# A nanobody interface on CoB--CoM heterodisulfide reductase

## The site and the starting design

The most distinctive residue of this site is an arginine on a target helix, which faces an aspartate in the first loop of the binder. Around it lie a second arginine, a greasy patch with an asparagine at its edge, and a lysine close to a glutamate. The target is a bacterial CoB--CoM heterodisulfide reductase, possibly one domain of it, and the binder is a nanobody. All structures and binding outcomes described here are the output of a structure prediction model; nothing was measured.

Target sequence: MNIKTMAEMTAEGTSPEILFWVGCAGSFDDRAQRITRAFATILQAAEISFAILGNEESCTGDPARRAGNEFLFQMSALQNIEVLNRYEIKKIVTACPHCFNTLKNEYPALGGNYEVIHHTQFLQELIDQGRLKLKEGGTFKGKKITYHDSCYMGRINGVYEAPRSVLAQLDADLVEMKRSRKNGLCCGAGGAQMWKEDEPGDKRINTERVEEALGTGAEAIVANCPFCITMLNDGVTAKEKQESVMVYDLSEMIVNNLQ

Starting nanobody sequence: QVQLQESGGGLVQAGGSLRLSCAASGSTLAIDVMGWYRQAPGKEREFVAGIDRDGTTRYADSVKGRFTISRDNDTVYLQMNSLKPEDTAVYYCAASSLPHFRDEDYYAYWGQGTQVTVSS

Here is the predicted structure of the unmutated complex.
Amino acid sequence: MNIKTMAEMTAEGTSPEILFWVGCAGSFDDRAQRITRAFATILQAAEISFAILGNEESCTGDPARRAGNEFLFQMSALQNIEVLNRYEIKKIVTACPHCFNTLKNEYPALGGNYEVIHHTQFLQELIDQGRLKLKEGGTFKGKKITYHDSCYMGRINGVYEAPRSVLAQLDADLVEMKRSRKNGLCCGAGGAQMWKEDEPGDKRINTERVEEALGTGAEAIVANCPFCITMLNDGVTAKEKQESVMVYDLSEMIVNNLQ
Amino acid sequence: QVQLQESGGGLVQAGGSLRLSCAASGSTLAIDVMGWYRQAPGKEREFVAGIDRDGTTRYADSVKGRFTISRDNDTVYLQMNSLKPEDTAVYYCAASSLPHFRDEDYYAYWGQGTQVTVSS
């Protein structure tokens, strides 16, 4: 499977329908790389013309801004905006809610105006349009699962229903946590917390969120944020439930159920 | 979107060895676990061995120490030593995008199978 960069497509005289913004975690974190591979496979299955920036992509600057370093954020953002505008990018999809929020809500003040879509929203669109077809009686049919609303997608951006709509197409038995949607707890990875060495993330909130998930009796927790997935996995392991409760991104579930 | 092709099956005498291979083709980027199941006549299909992208392996108790699974990108191999008549079965290659080894329900892609017959 060959994923093309914008440089490669430009050299071939073609342009993509959408840019897939991989993100720093999606490029270097082993778990996030699995999510990246899953989503790229889905885009190919739906015959979506897409490209990545590859080596031309830099960090959005989100961690710098959350840590209060406005200068570093703006330098990172302006660098990315220069690249994106050079390629005349109009539409961006990403699996990372941090990148989603930064590209969508914060880059416009610096001249970066793009239609930015989270992969959960894009997956809903593809299924609704019939461009993705899922197996009847697939892997998750009748399986009890629960869903974690990330802060960046939920409270900050108001995206709640797209991932639930996609889960319904898998015929899973979705059991909501006690605190869901706008009332949901953060995973504890917000801001720059996951980048700080020797400092625990917000372990109290992480522990409470995992306890809520385990309380549903679900065999899987679905989260659509690589950082939330890491923190939820850590919490499941701390409760010694890692052999019976799995944490998935929506892309991983869908790619295993493509018709 | 993913096709799995087994090869290497055949007839072998008890105590002998056989090496199965399975090549995955198509949209293989998201495949994480590849493995082998087998089904003897009149029996349910059972897990034999699995391996993920990181090289982590799992084996059924009945084959531990005799079978070795290995992987080179999208090709998986099963080295079967010290074969017994009870190993006679159709061996199926299977693949999953999820990190599950033993649960058959999580394997989304299956080969057509290759016959292994161990004569006494």

Residues are numbered sequentially along each chain, not by an antibody scheme. The arginine is target R34, and binder D32, in CDR1, formed a salt bridge with it. Nearby in CDR1, L29 and A30 lay against the target's helices, while R53 in CDR2 sat close to the like-charged target R37. CDR3 supplied most of the remaining contact. Its L98 filled the patch formed by target F140, Y248, E252 and N256, and its Y106 reached target T139, F140, K143 and E219.

## The CDR1 leucine and the far arm of CDR3

The first mutant combined L29F in CDR1 with D105N in CDR3. In the parent sequence, L29 rested on target M1, I3 and R37, and D105 formed a salt bridge with target K143. Predicted binding was essentially unchanged, and the parent sequence was kept. F29 held the leucine's contacts and added target A40, whereas N105 only grazed T139 and K143. Asparagine has no charge to pair with a lysine, so a small gain at one position may have offset a small loss at the other, though the pair cannot show this.

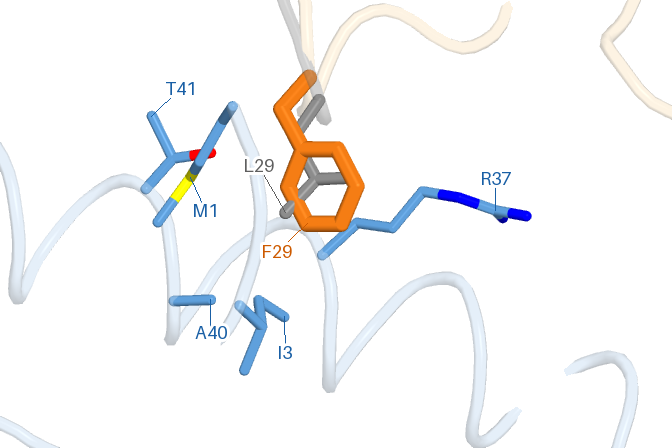
Close-up of L29F with target residues M1, I3, R37, A40 and T41 in blue, the old side chain in gray and the new one in orange. In every panel, a dashed line is a polar contact in that particular model; the text counts only contacts that most of the models share.

## The centre of CDR3

The next mutant carried S96L and H100F. S96 had made only slight contact with target N256, while H100 lay against target M246 and hydrogen-bonded to Y248. The modelled interface deteriorated severely, and the parent sequence stood. The model gave no reliable placement for either new side chain. Both mutations replaced a polar residue with a greasy one, which may have suited this region poorly, but their effects cannot be separated.

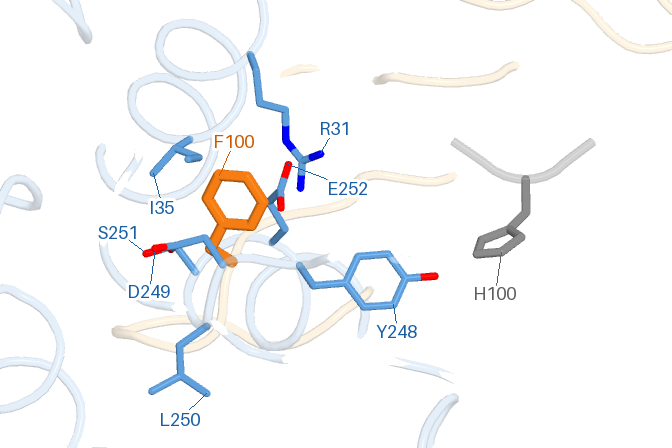
Close-up of H100F, laid onto the earlier design's pose, with target residues R31, I35, Y248, D249, L250, S251 and E252.

H100N then tested the same histidine alone, starting from the same contacts with target M246 and Y248. Predicted affinity neither rose nor fell appreciably, so the parent sequence did not change. N100 kept the hydrogen bond to Y248 but lost the contact with M246. Neighbouring S97 exchanged its packing against target N256 for side-chain hydrogen bonds to that residue. Asparagine is smaller than histidine but still polar, which probably explains why the hydrogen bond could persist.

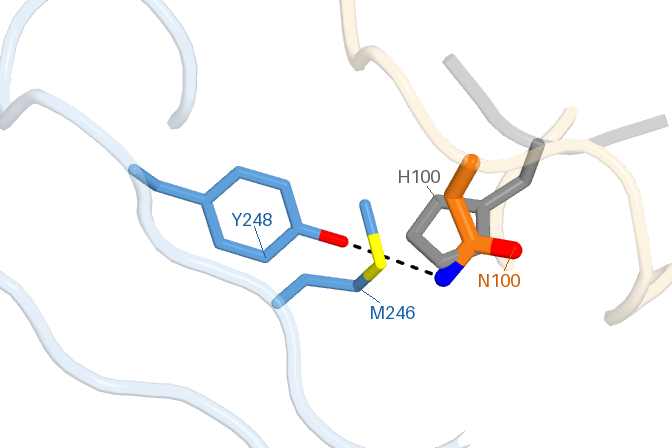
Close-up of H100N with target residues M246 and Y248.

S97N changed the neighbour itself. S97 had rested on target N256, with its backbone hydrogen-bonded to the same residue. The mutant was more likely to bind, by the model, and became the new parent sequence. N97 kept the backbone hydrogen bond, while its side chain added hydrogen bonds to N256 and to the backbone of target V255, along with packing against V255. A108 lost its packing on N256. The longer, polar side chain of asparagine offers more scope for hydrogen bonding than serine, a likely source of the gain.

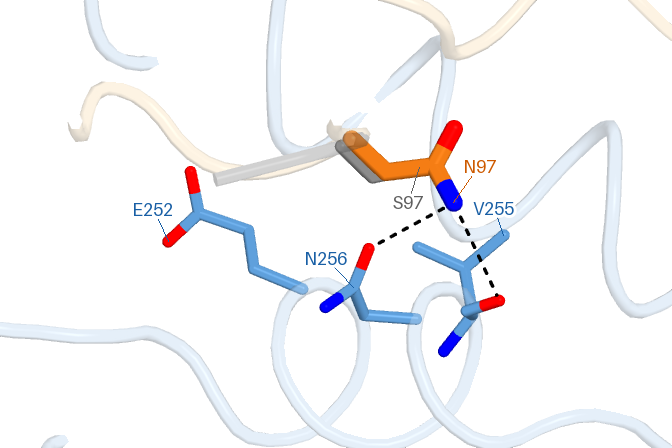
Close-up of S97N with target residues E252, V255 and N256.

L98N altered the residue that filled the patch of target F140, Y248, E252 and N256. Predicted binding was far weaker, and the N97 parent sequence was retained. The model no longer placed residue 98 with any confidence. Asparagine is polar and a poor substitute for leucine against a largely greasy surface, which plausibly accounts for the fall.

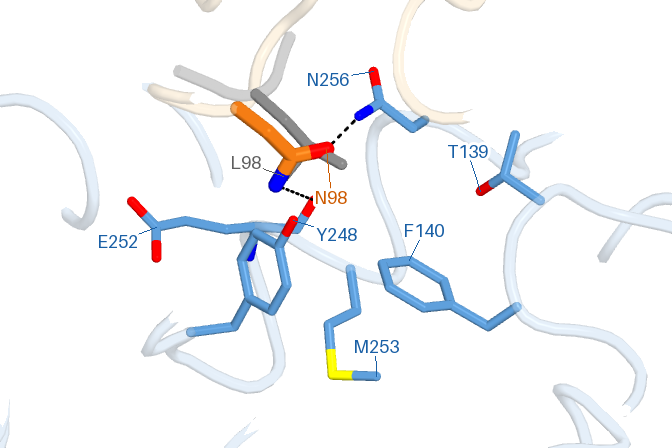
Close-up of L98N with target residues T139, F140, Y248, E252, M253 and N256.

N97Y and Y106Q were then introduced together. N97 had the V255 and N256 contacts just described. Y106 lay against target T139, F140 and K143, hydrogen-bonded to E219, and used its backbone to hydrogen-bond to N256. The modelled interface was plainly worse, and the parent sequence was kept. The binder shifted on the target: Y97 still packed on V255 and N256, with backbone hydrogen bonds to R34 and N256, but Q106 retained only its backbone hydrogen bond. In CDR1, L29 traded target I3 for A38 and V255, while A30 gave up its packing on T41 and V255 for a backbone hydrogen bond to R34. Glutamine lacks tyrosine's aromatic ring, which may explain the lost packing, but the fall belongs to the pair.

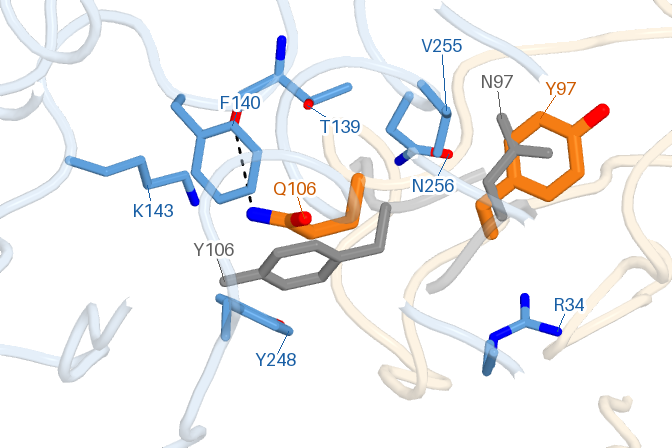
Close-up of N97Y and Y106Q with target residues R34, T139, F140, K143, Y248, V255 and N256.

## CDR1 against the arginine helix

D32N addressed the salt bridge with target R34, against which D32 also packed. Predicted affinity was about level with that of the parent sequence, which was not replaced. N32 made only a glancing contact with R34, and A108 regained its packing on target N256. Asparagine is similar in size to aspartate but uncharged, so the salt bridge was necessarily lost; the result suggests that this pairing contributed little to the predicted binding.

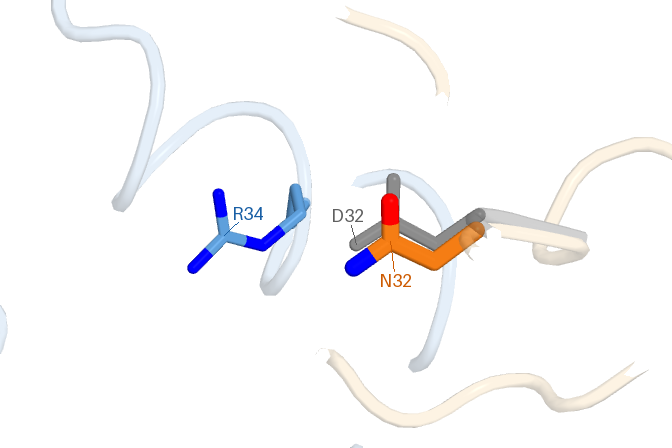
Close-up of D32N with target residue R34.

A30Y enlarged a small CDR1 residue that sat against target T41 and V255. The mutant was far less likely to bind, by the model, and the parent sequence remained in place. No trustworthy position emerged for Y30. Tyrosine is much bulkier than alanine, and there was probably too little room for it beside the helix.

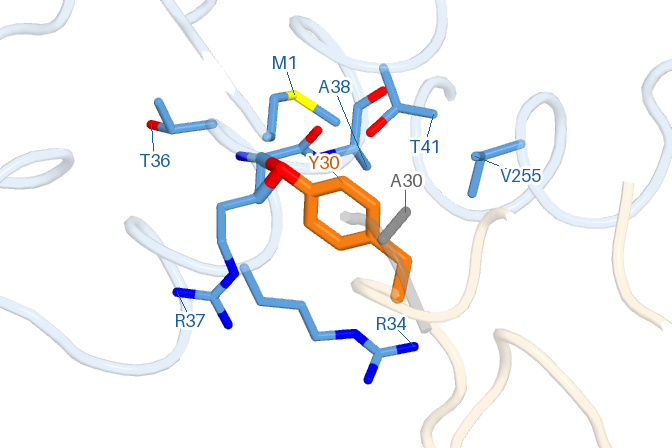
Close-up of A30Y with target residues M1, R34, T36, R37, A38, T41 and V255.

## The middle and base of CDR3

H100I was paired with A108Y. H100 touched target M246 and hydrogen-bonded to Y248; A108 made a backbone hydrogen bond to target K135. Predicted affinity fell sharply, leaving the parent sequence as it was. Neither replacement had a dependable modelled position. Isoleucine cannot hydrogen-bond through its side chain and tyrosine is far larger than alanine, so either change could have contributed.

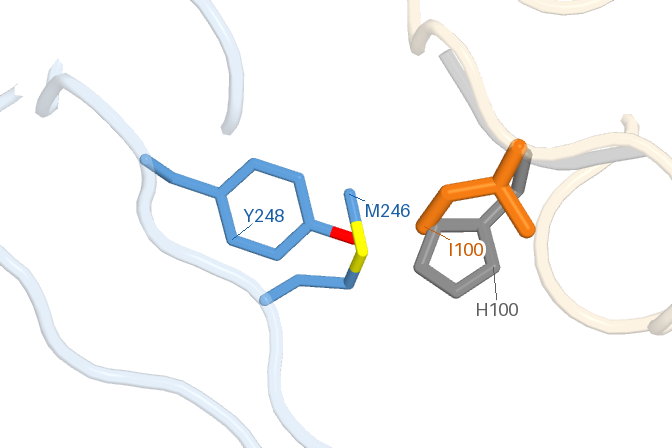
Close-up of H100I, laid onto the earlier design's pose, with target residues M246 and Y248.

H100L came with Y106D. The histidine's contacts were again M246 and Y248, and Y106 still spanned target T139, F140 and K143, with hydrogen bonds to E219 and, from its backbone, to N256. The modelled interface deteriorated badly, and the parent sequence was carried on. The contacts of both new residues were left unresolved. Aspartate would bring a negative charge near target E219 while removing an aromatic ring, a probable handicap, although the leucine may also have done harm.

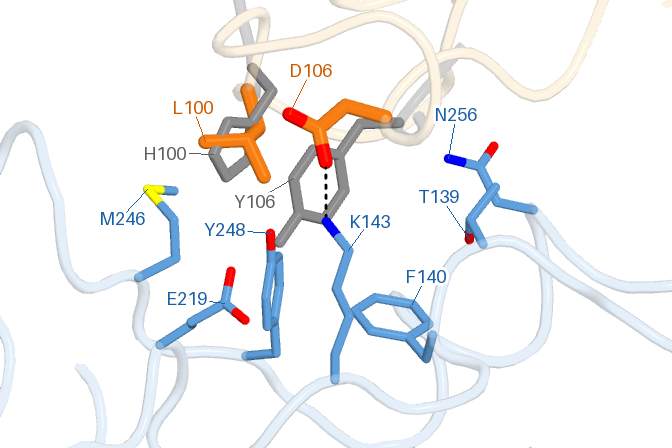
Close-up of H100L and Y106D with target residues T139, F140, K143, E219, M246, Y248 and N256.

Y109G, near the base of CDR3, removed a side chain that made only light contact with target V255. Even so, predicted binding was much weaker, and the parent sequence was unchanged. The model found no firm placement for G109. So slight a contact does not explain so large a fall; glycine's flexibility may have disturbed the loop, but the contacts cannot confirm it.

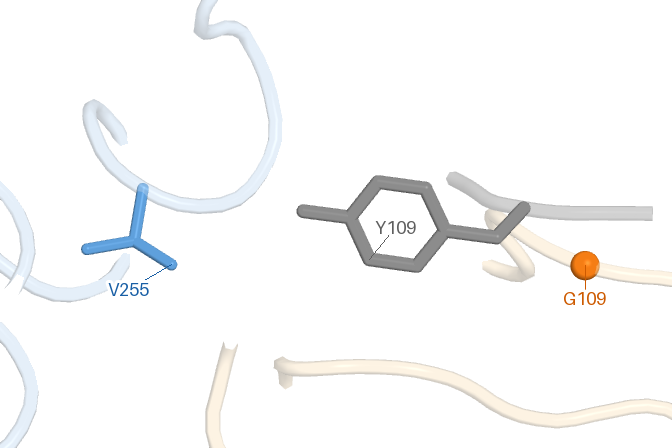
Close-up of Y109G with target residue V255.

S96G and Y109F were made together, at positions that had only brushed target N256 and V255 respectively. The mutant was less likely to bind, by the model, and did not displace the parent sequence. Neither new residue held a lasting contact with the target. N97 lost its backbone hydrogen bond to N256, and its side chain swapped the backbone of V255 for that of E252. D105 gained a backbone hydrogen bond to T139, while A30 lost its packing on V255. The weakened anchoring at N97 may have contributed, but the separate effects of glycine and phenylalanine remain unknown.

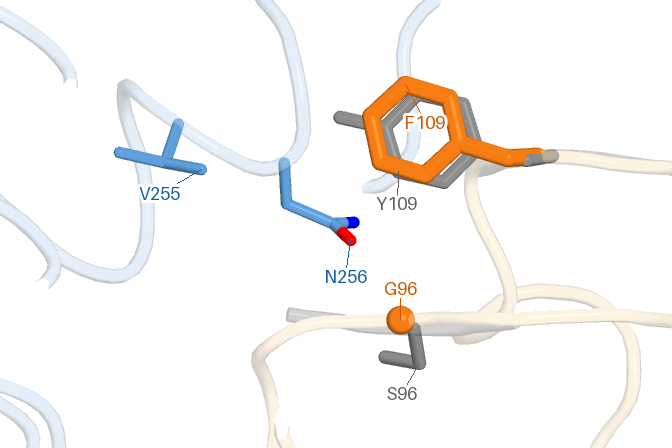
Close-up of S96G and Y109F with target residues V255 and N256.

## CDR1 and CDR3 together

A30W was combined with Y106Q. A30 sat against target T41 and V255, and Y106 had its usual contacts with T139, F140, K143, E219 and N256. The modelled interface was greatly impaired, so the parent sequence persisted. Both new side chains lacked a credible placement. Tryptophan is even bulkier than tyrosine, so crowding near the helix is a reasonable suspicion, with the loss of the Y106 ring as a possible second cause.

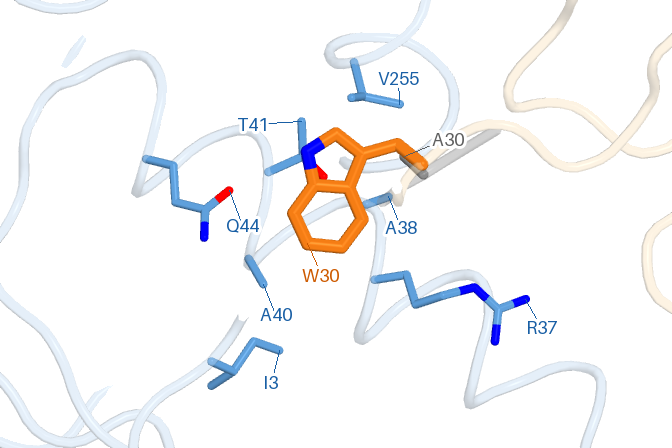
Close-up of A30W, laid onto the earlier design's pose, with target residues I3, R37, A38, A40, T41, Q44 and V255.

N97Y was next joined by P99W. N97 hydrogen-bonded to and packed around target V255 and N256, while P99 rested on target R34. Predicted binding was far stronger, and this double mutant became the parent sequence. Y97 kept its packing and its backbone hydrogen bond to N256. W99 covered both R34 and M246, and its backbone hydrogen-bonded to Y248. Elsewhere, D103 formed a salt bridge with K143, D105 gained a backbone hydrogen bond to T139, and A30 moved from T41 and V255 to R37. H100 lost its hydrogen bond to Y248. Tryptophan's broad aromatic surface probably helped cover the target, but the gain cannot be divided between the two mutations.

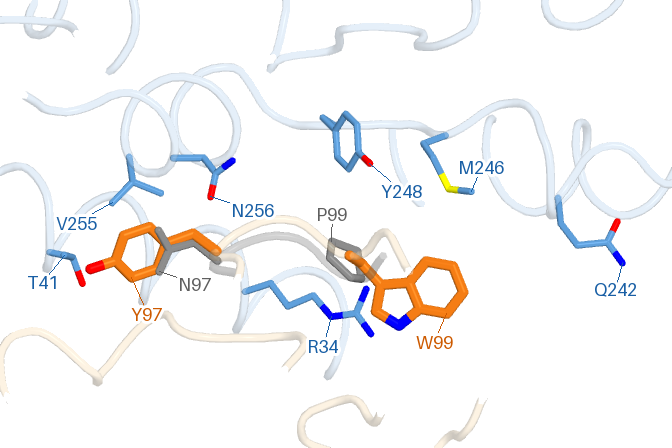
Close-up of N97Y and P99W with target residues R34, T41, Q242, M246, Y248, V255 and N256.

L29M and L98K were then added to this new parent sequence. L29 rested on target I3 and R37, and L98 still occupied the patch of F140, Y248, E252 and N256. Predicted affinity dropped steeply, and the parent sequence was retained. Neither M29 nor K98 could be placed reliably. Lysine's charged end is poorly suited to a largely greasy patch, a likely problem here, while the methionine's share is unresolved.

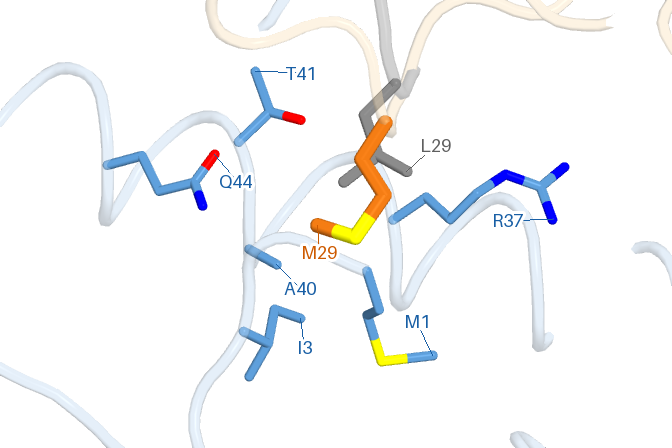
Close-up of L29M with target residues M1, I3, R37, A40, T41 and Q44.

## The best design

The best design overall was the N97Y and P99W mutant, which differs from the starting sequence by S97Y and P99W. Its predicted binding was far stronger than the start's, though the model was only moderately confident in the interface.

Final nanobody sequence: QVQLQESGGGLVQAGGSLRLSCAASGSTLAIDVMGWYRQAPGKEREFVAGIDRDGTTRYADSVKGRFTISRDNDTVYLQMNSLKPEDTAVYYCAASYLWHFRDEDYYAYWGQGTQVTVSS

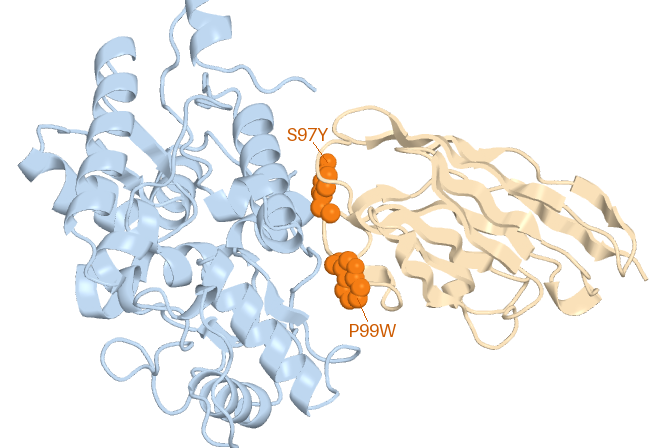
The whole final complex, with the target in pale blue, the binder in pale orange and the side chains that differ from the start as orange spheres.

## What this target wants from a binder

The predictions favor a greasy side chain at binder position 98, against target F140, Y248, E252 and N256. Asparagine alone was very damaging there, and lysine failed as part of a pair.

At position 97, asparagine improved on serine by itself. Tyrosine did well alongside W99 but poorly alongside Q106, so its own value is uncertain. A large aromatic residue at 99, over target R34 and M246, looks promising, with the same caution about shared credit.

Position 30 calls for a small residue: tyrosine alone was strongly disfavored, and tryptophan fared no better in combination. Keeping tyrosine at 106 is the cautious choice, since every replacement accompanied a loss, always with a second mutation. Tyrosine at 109 also merits keeping, although its contacts do not show why.

Position 100 tolerated asparagine, while phenylalanine, isoleucine and leucine appeared only in failing pairs. A polar residue is therefore the safer option, even though the best design does without the hydrogen bond to Y248. The charge at D32 seems dispensable in the model, as asparagine there changed little.